Student: The nanobody covers a patch of helices and neighbouring loops on its target, a bacterial MPN domain-containing protein. What is that surface like? These are the sequences.

Target: MAVRLTRTQLKQMVSQARAEAPNECCGLLLGSGDIVAEVLPARNTAADLPEPRDPRRHYYLDDQVQLKAMRLEQERGWQIVGIYHSHPATEARPSATDRALAFWQSPRYVIISLADASRPDVRAFRITDRSNGDGTPVSDSSGNPVKDVTEEDVVVT

Starting nanobody: QVQLQESGGGLVQAGGSLRLSCAASGYTSDIRITGWYRQAPGKEREFVAAILSSGSSEYADSVKGRFTISRDNAKNTVYLQMNSLKPEDTAVYYCAASGPGSPVRPDYWGQGTQVTVSS

Modelled complex:
Amino acid sequence: MAVRLTRTQLKQMVSQARAEAPNECCGLLLGSGDIVAEVLPARNTAADLPEPRDPRRHYYLDDQVQLKAMRLEQERGWQIVGIYHSHPATEARPSATDRALAFWQSPRYVIISLADASRPDVRAFRITDRSNGDGTPVSDSSGNPVKDVTEEDVVVT
Amino acid sequence: QVQLQESGGGLVQAGGSLRLSCAASGYTSDIRITGWYRQAPGKEREFVAAILSSGSSEYADSVKGRFTISRDNAKNTVYLQMNSLKPEDTAVYYCAASGPGSPVRPDYWGQGTQVTVSS
């Protein structure tokens, strides 16, 4: 399984991540199947929520971009191929928070790490709810779904 | 937690009008985007219209000019006014809302209300 980006699209995402550090950047990858047709950058509005979150450690896509994505899905027949955000100081792997907030299983979660700012690291993951052998969901001791993380290739075309 | 309750569905002749209501309760200050989706028998659920807490709105092309989404902040209610109804508008209509618990896509869904447009 893979996420397919052009070099221009990848450069756009990395540039956004650098420009917004030390805050997390975020956005949507719209297209079909594995192929990203459009990168839709979003403002990180985590600090503007009714219960504000630190944007250096949290992200929330601004409402206008989410509304635009709904329109583009209808107009172009696209889907959300991926949801991306940056880790300005940590590695390109889902944090405990990223796993807990991964409510959707079909998009890839793409993470841009600037832990080494001279060598940005871009990785893609699927985050899925674990199931027992009989198909019932696995929960932790607090009743929260247990998540499986599977890395996918990022293919630059 | 947010709960959404739709009302206003029913049977109407082509060319007629209906107004759907979506009443929200619970932590309604968490709601950022409220929208309407519909699902006809044998088809996938499709976007109809959405409105931000700020009042900005978007519509599917198939309903633009005929349907109007609006909100009443005092009642925590979003409306879908459906005019010039066509048989192809027949579907179960779902209210859905996005809050801060998910960075993308609706977190909360209503039970749905049936709209049937007879020719």

Tutor: It mixes charged and hydrophobic groups. Binder R32, E58 and R105 form salt bridges with target D63, R71 and E73 respectively, while binder L52 and V104 meet nonpolar side chains. Numbering runs sequentially along each chain, without an antibody scheme. Every structure here is computed, and every verdict on binding is a prediction from a modelled interface, not a measurement.

Student: Taking the best design so far as the baseline, what happens with S to N at position 53 and P to R at position 100?

Tutor: Predicted binding is about the same, and the baseline stays. Binder S53 in CDR2 has no steady partner, while P100 in CDR3 rests against target L49. The mutant cannot be placed reliably, so contacts don't explain the tie.

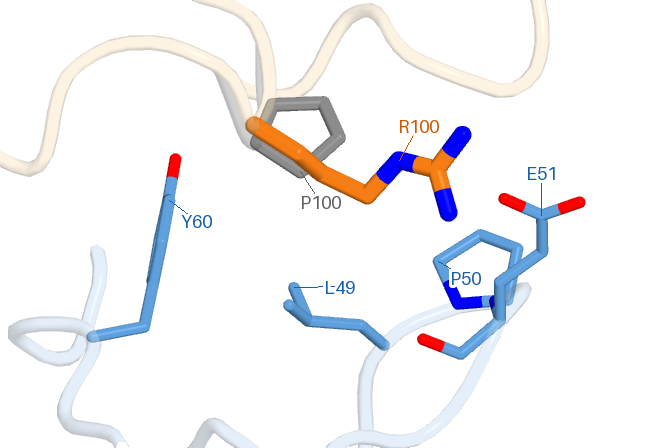
P to R at position 100 near target L49, P50, E51 and Y60, with the old side chain gray, the new one orange and target residues blue. In every panel, a dashed line is a polar contact in that particular model; the text goes by what most predictions agree on, which may be fewer bonds.

Student: What about R to N at position 32 with S to A at position 98?

Tutor: The modelled interaction gets weaker. Binder R32 in CDR1 pairs with target D63, whereas S98 in CDR3 has no consistent contact. Neutral asparagine cannot keep that salt bridge, a plausible cause, though the pose is uncertain and two residues change together.

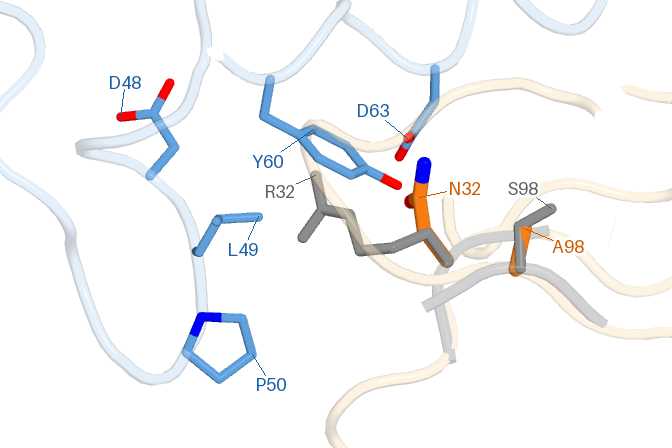
R to N at position 32 and S to A at position 98, overlaid on the baseline pose, with target D48, L49, P50, Y60 and D63.

Student: And R to L at position 32 alone?

Tutor: Predicted affinity is lower. No dependable pose emerges, but this mutation isolates the position. Leucine offers hydrophobic bulk with no charge to complement target D63, which suggests the arginine does more than fill space.

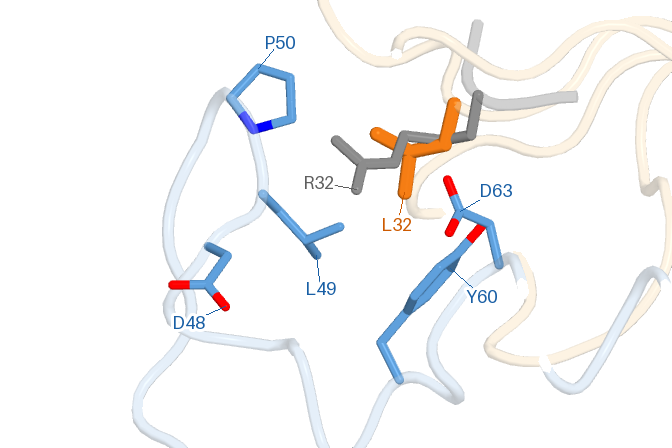
R to L at position 32, with target D48, L49, P50, Y60 and D63.

Student: How does L to M at position 52 with G to L at position 99 fare?

Tutor: It is expected to reduce affinity. Binder L52 in CDR2 lies against helical target residues D63, Q64 and L67, and G99 in CDR3 grazes target Y60. Methionine might fit the helix less well, or leucine might restrict the loop. The new contacts are unresolved.

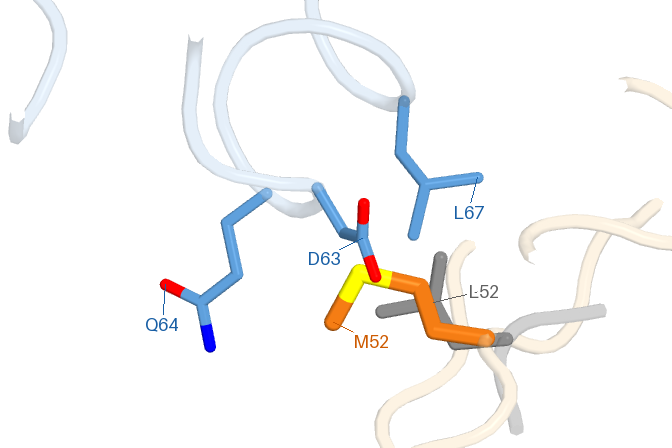
L to M at position 52, with target D63, Q64 and L67.

Student: What does G to K at position 99 do?

Tutor: Predicted binding is weaker. Glycine's faint contact with target Y60 hardly explains that, and the mutant has no trustworthy pose. Perhaps the loop needs a backbone shape that glycine adopts more easily.

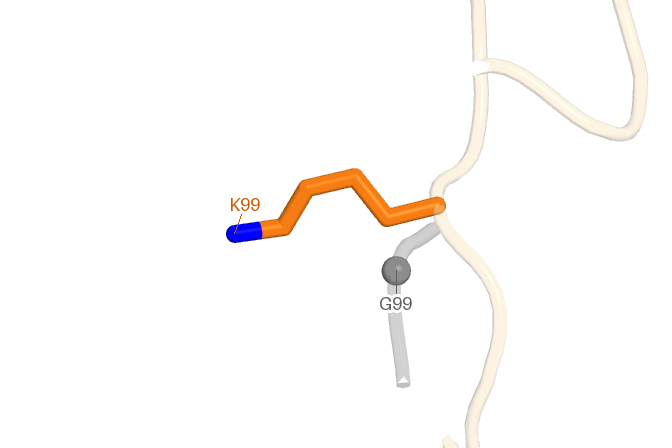
G to K at position 99, with no target residue close enough to be drawn.

Student: Suppose we combine R to Y at position 32 and P to E at position 103?

Tutor: That lowers predicted affinity. Tyrosine cannot form the salt bridge with target D63. Binder P103 in CDR3 has a backbone hydrogen bond to target Q66, and removing its ring could loosen that geometry. With the placement unclear, neither mutation can be singled out.

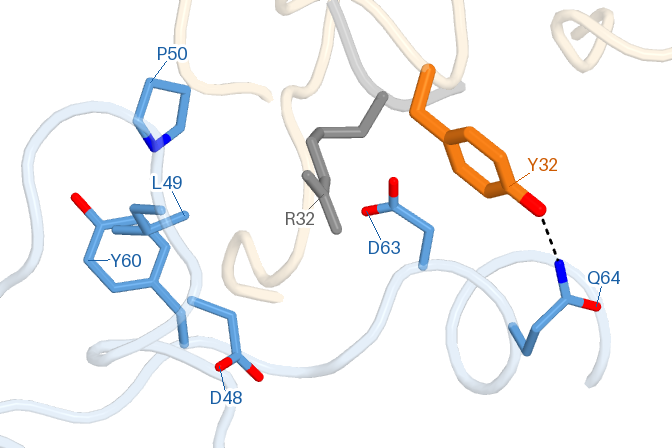
R to Y at position 32, with target D48, L49, P50, Y60, D63 and Q64.

Student: What about R to K at position 105?

Tutor: The modelled interaction is essentially unchanged, so the starting design remains the baseline. In CDR3, arginine pairs with target E73 and leans on W104, while lysine only brushes them. Elsewhere, binder F47 gains a backbone hydrogen bond to target Q74, and binder P103 and V104 reach target I80 and A69. Some packing against target D63, Q64 and I83 disappears, so gains and losses may cancel.

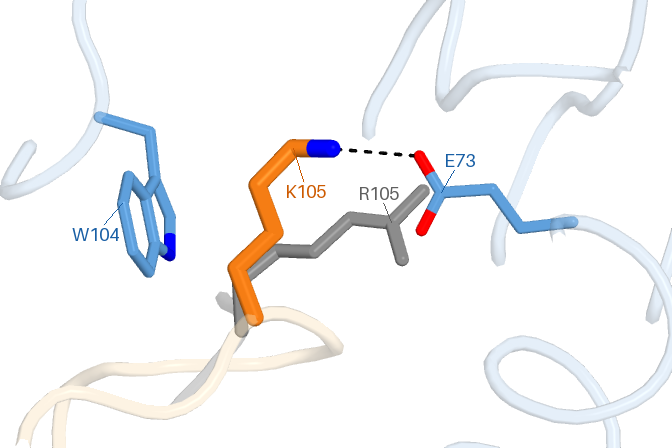
R to K at position 105, with the old binder overlaid on the new pose beside target E73 and W104.

Student: And P to G at position 100?

Tutor: Predicted binding is much stronger, and this mutant becomes the baseline. Proline's contact with target L49 gives way to a light touch on Y60, and binder S56 loses its hydrogen bond to target Q64. Those changes don't explain the gain. Glycine may let CDR3 relax into a shape that proline prevents.

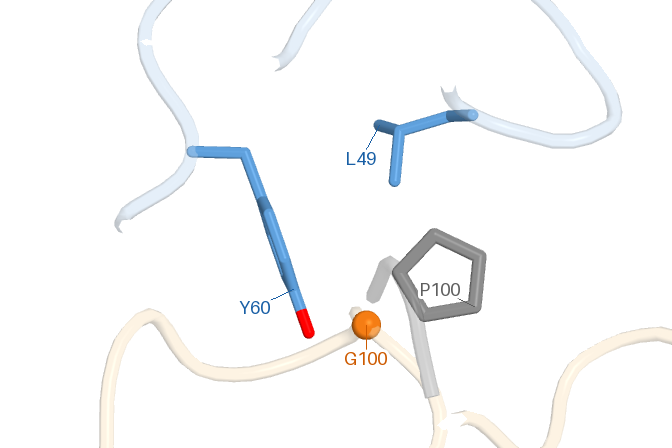
P to G at position 100, with target L49 and Y60.

Student: On that baseline, what does L to M at position 52 do?

Tutor: The modelled interaction gets far weaker. Leucine still sits against target D63, Q64 and L67, but the methionine mutant has no reliable placement. Both residues are hydrophobic, so leucine's compact, branched shape probably matters against this helix.

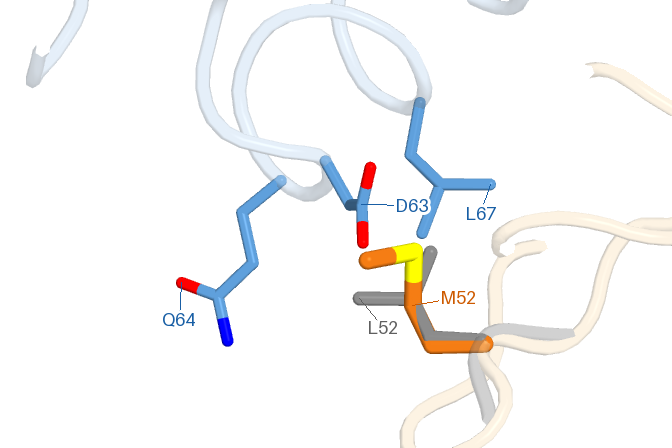
L to M at position 52, overlaid on the baseline pose, with target D63, Q64 and L67.

Student: How about S to L at position 29 with R to M at position 32?

Tutor: This pair is expected to reduce affinity sharply. Binder S29 in CDR1 only skims target P50, but R32 now contacts target L49 and Y60 as well as pairing with D63. Methionine could mimic arginine's nonpolar stem but not its charge. That is an inference, since the pose is uncertain and position 29 may contribute.

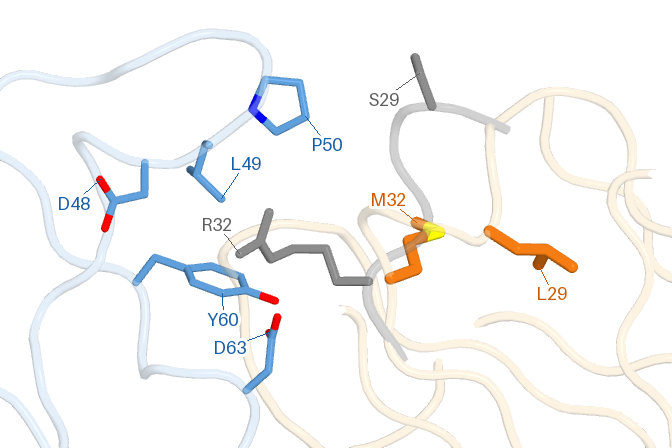
S to L at position 29 and R to M at position 32, overlaid on the baseline pose, with target D48, L49, P50, Y60 and D63.

Student: What follows from Y to G at position 59 and S to L at position 102?

Tutor: Predicted affinity is far lower. In CDR3, serine's glancing contacts with target Y60 and F103 become leucine packing against F103. Binder S56 regains its bond to target Q64, and binder D107 meets target W104, so the contacts don't account for the drop. Binder Y59 in CDR2 has no steady partner and its replacement just grazes target R71, though the ring might support the nanobody itself.

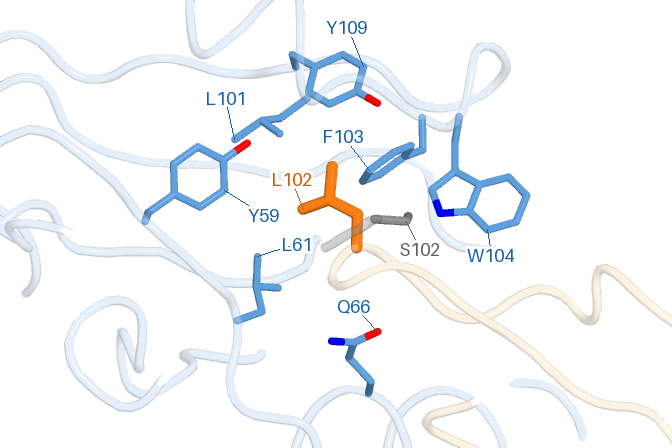
S to L at position 102, with target residues including Y59, L101, F103 and W104.

Student: And G to R at position 101?

Tutor: Predicted binding weakens. This CDR3 glycine lightly touches target L101. Arginine lies against target Y59, Y60 and L101, hydrogen-bonds to Y59, pairs backbones with L61 and forms a salt bridge with D98. However, the pose shifts. Despite other new contacts, binder R32 leaves target L49 and Y60, and binder I33 leaves target D63. Disturbing CDR1 may cost more than the arginine adds.

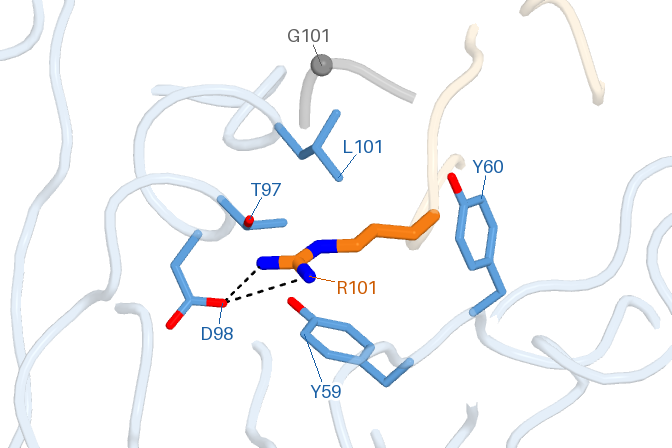
G to R at position 101, with the old binder overlaid on the new pose beside target Y59, Y60, T97, D98 and L101.

Student: What does R to Y at position 32 do by itself?

Tutor: It makes the modelled interaction much weaker. Arginine offers a flexible stem beside target L49 and Y60 and a positive tip for D63. A rigid, neutral ring presumably cannot serve both roles, although where it sits is unresolved.

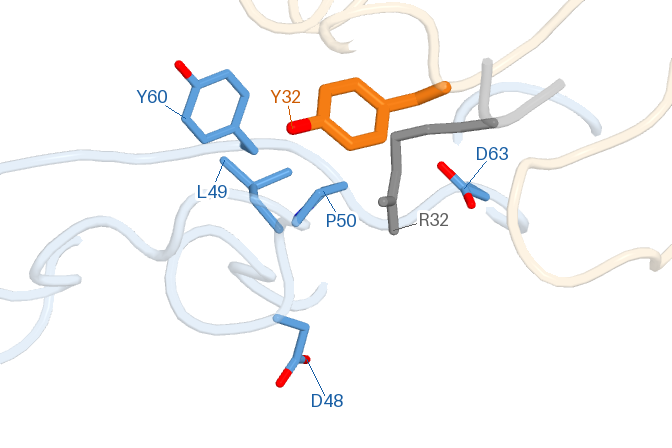
R to Y at position 32, with target D48, L49, P50, Y60 and D63.

Student: What about R to K at position 32 with P to L at position 103?

Tutor: Affinity is expected to fall. Lysine keeps the charge but holds none of arginine's contacts steadily. Leucine retains the backbone hydrogen bond to target Q66 and adds one to W104, but lacks proline's contact with target Y59. The pose shifts, bringing binder Y37 and E44 to target W104 and S106, while binder I33 and F47 lose packing. Charge alone may be insufficient at position 32, but either mutation could drive the shift.

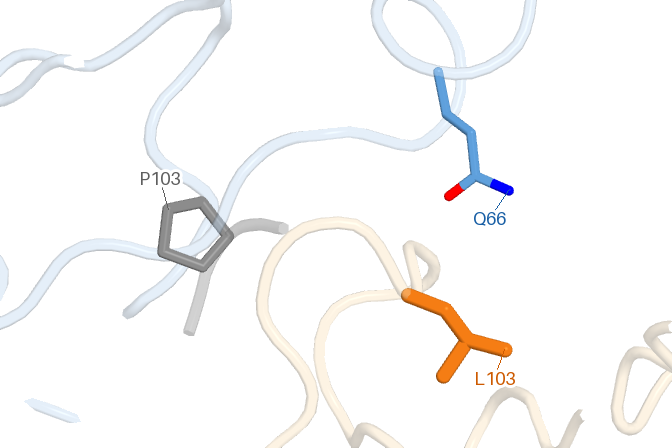
P to L at position 103, with the old binder overlaid on the new pose beside target Q66.

Student: And S to L at position 102 alone?

Tutor: Predicted binding is far weaker. Serine sits at the edge of target Y60 and F103, and the mutant cannot be positioned with confidence. Leucine's branched side chain may be awkward in this loop, and could have been enough to cause the drop when paired with the mutation at position 59.

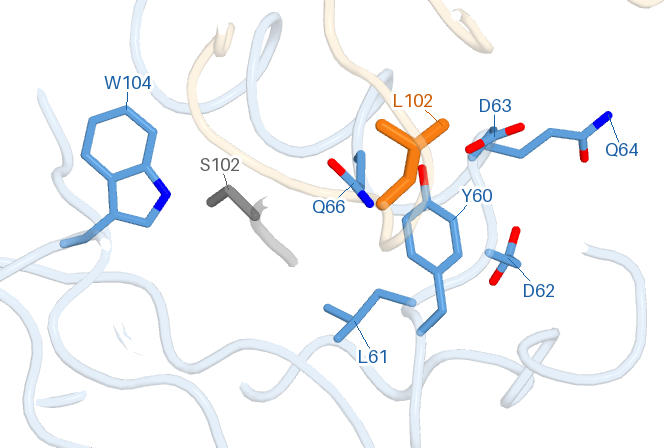
S to L at position 102, overlaid on the baseline pose, with target residues including Y60, L61, Q66 and W104.

Student: What happens with S to M at position 102 and R to G at position 105?

Tutor: The pair is expected to enhance affinity and becomes the baseline. Methionine settles against target L101 and F103, where its flexible, unbranched chain may fit better than leucine. Glycine gives up arginine's salt bridge with target E73 and contacts with I80 and W104, but makes a backbone hydrogen bond to Q66, which binder P103 loses. Binder D30 and P106 also gain contact with target P50 and W104 respectively. Neither mutation appears alone, so the credit belongs to the pair.

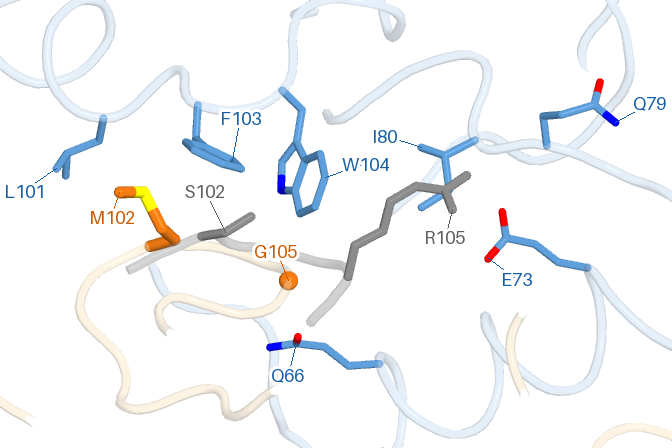
S to M at position 102 and R to G at position 105, with target Q66, E73, Q79, I80, L101, F103 and W104.

Student: Which design is best overall?

Tutor: The one carrying P to G at position 100, S to M at position 102 and R to G at position 105. Its predicted binding is much stronger than the starting design's, and its modelled interface is moderately confident.

Final nanobody: QVQLQESGGGLVQAGGSLRLSCAASGYTSDIRITGWYRQAPGKEREFVAAILSSGSSEYADSVKGRFTISRDNAKNTVYLQMNSLKPEDTAVYYCAASGGGMPVGPDYWGQGTQVTVSS

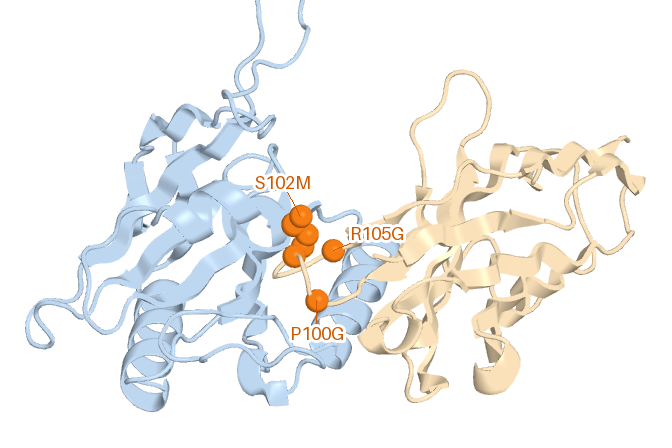
The whole final complex, with the target pale blue, the binder pale orange and side chains that differ from the start as orange spheres.

Student: So what does this target want from a binder?

Tutor: The predictions favor arginine at binder position 32, pairing with target D63 beside L49 and Y60, and leucine at 52 against the helix bearing target L67. Binder E58 pairs with target R71, binder F47 and A50 cover target M70, and binder I33 and V104 add packing, though no mutant tests these.

In CDR3, the predictions favor glycines at 99 to 101, and methionine at 102 against target L101 and F103, combined with glycine at 105. Keeping P103 looks prudent, although it is only changed in pairs. They disfavor replacing R32, methionine at 52, long basic side chains at 99 or 101, and leucine at 102, at least while R105 remains. This surface seems to reward a loop that fits over one that simply adds contacts.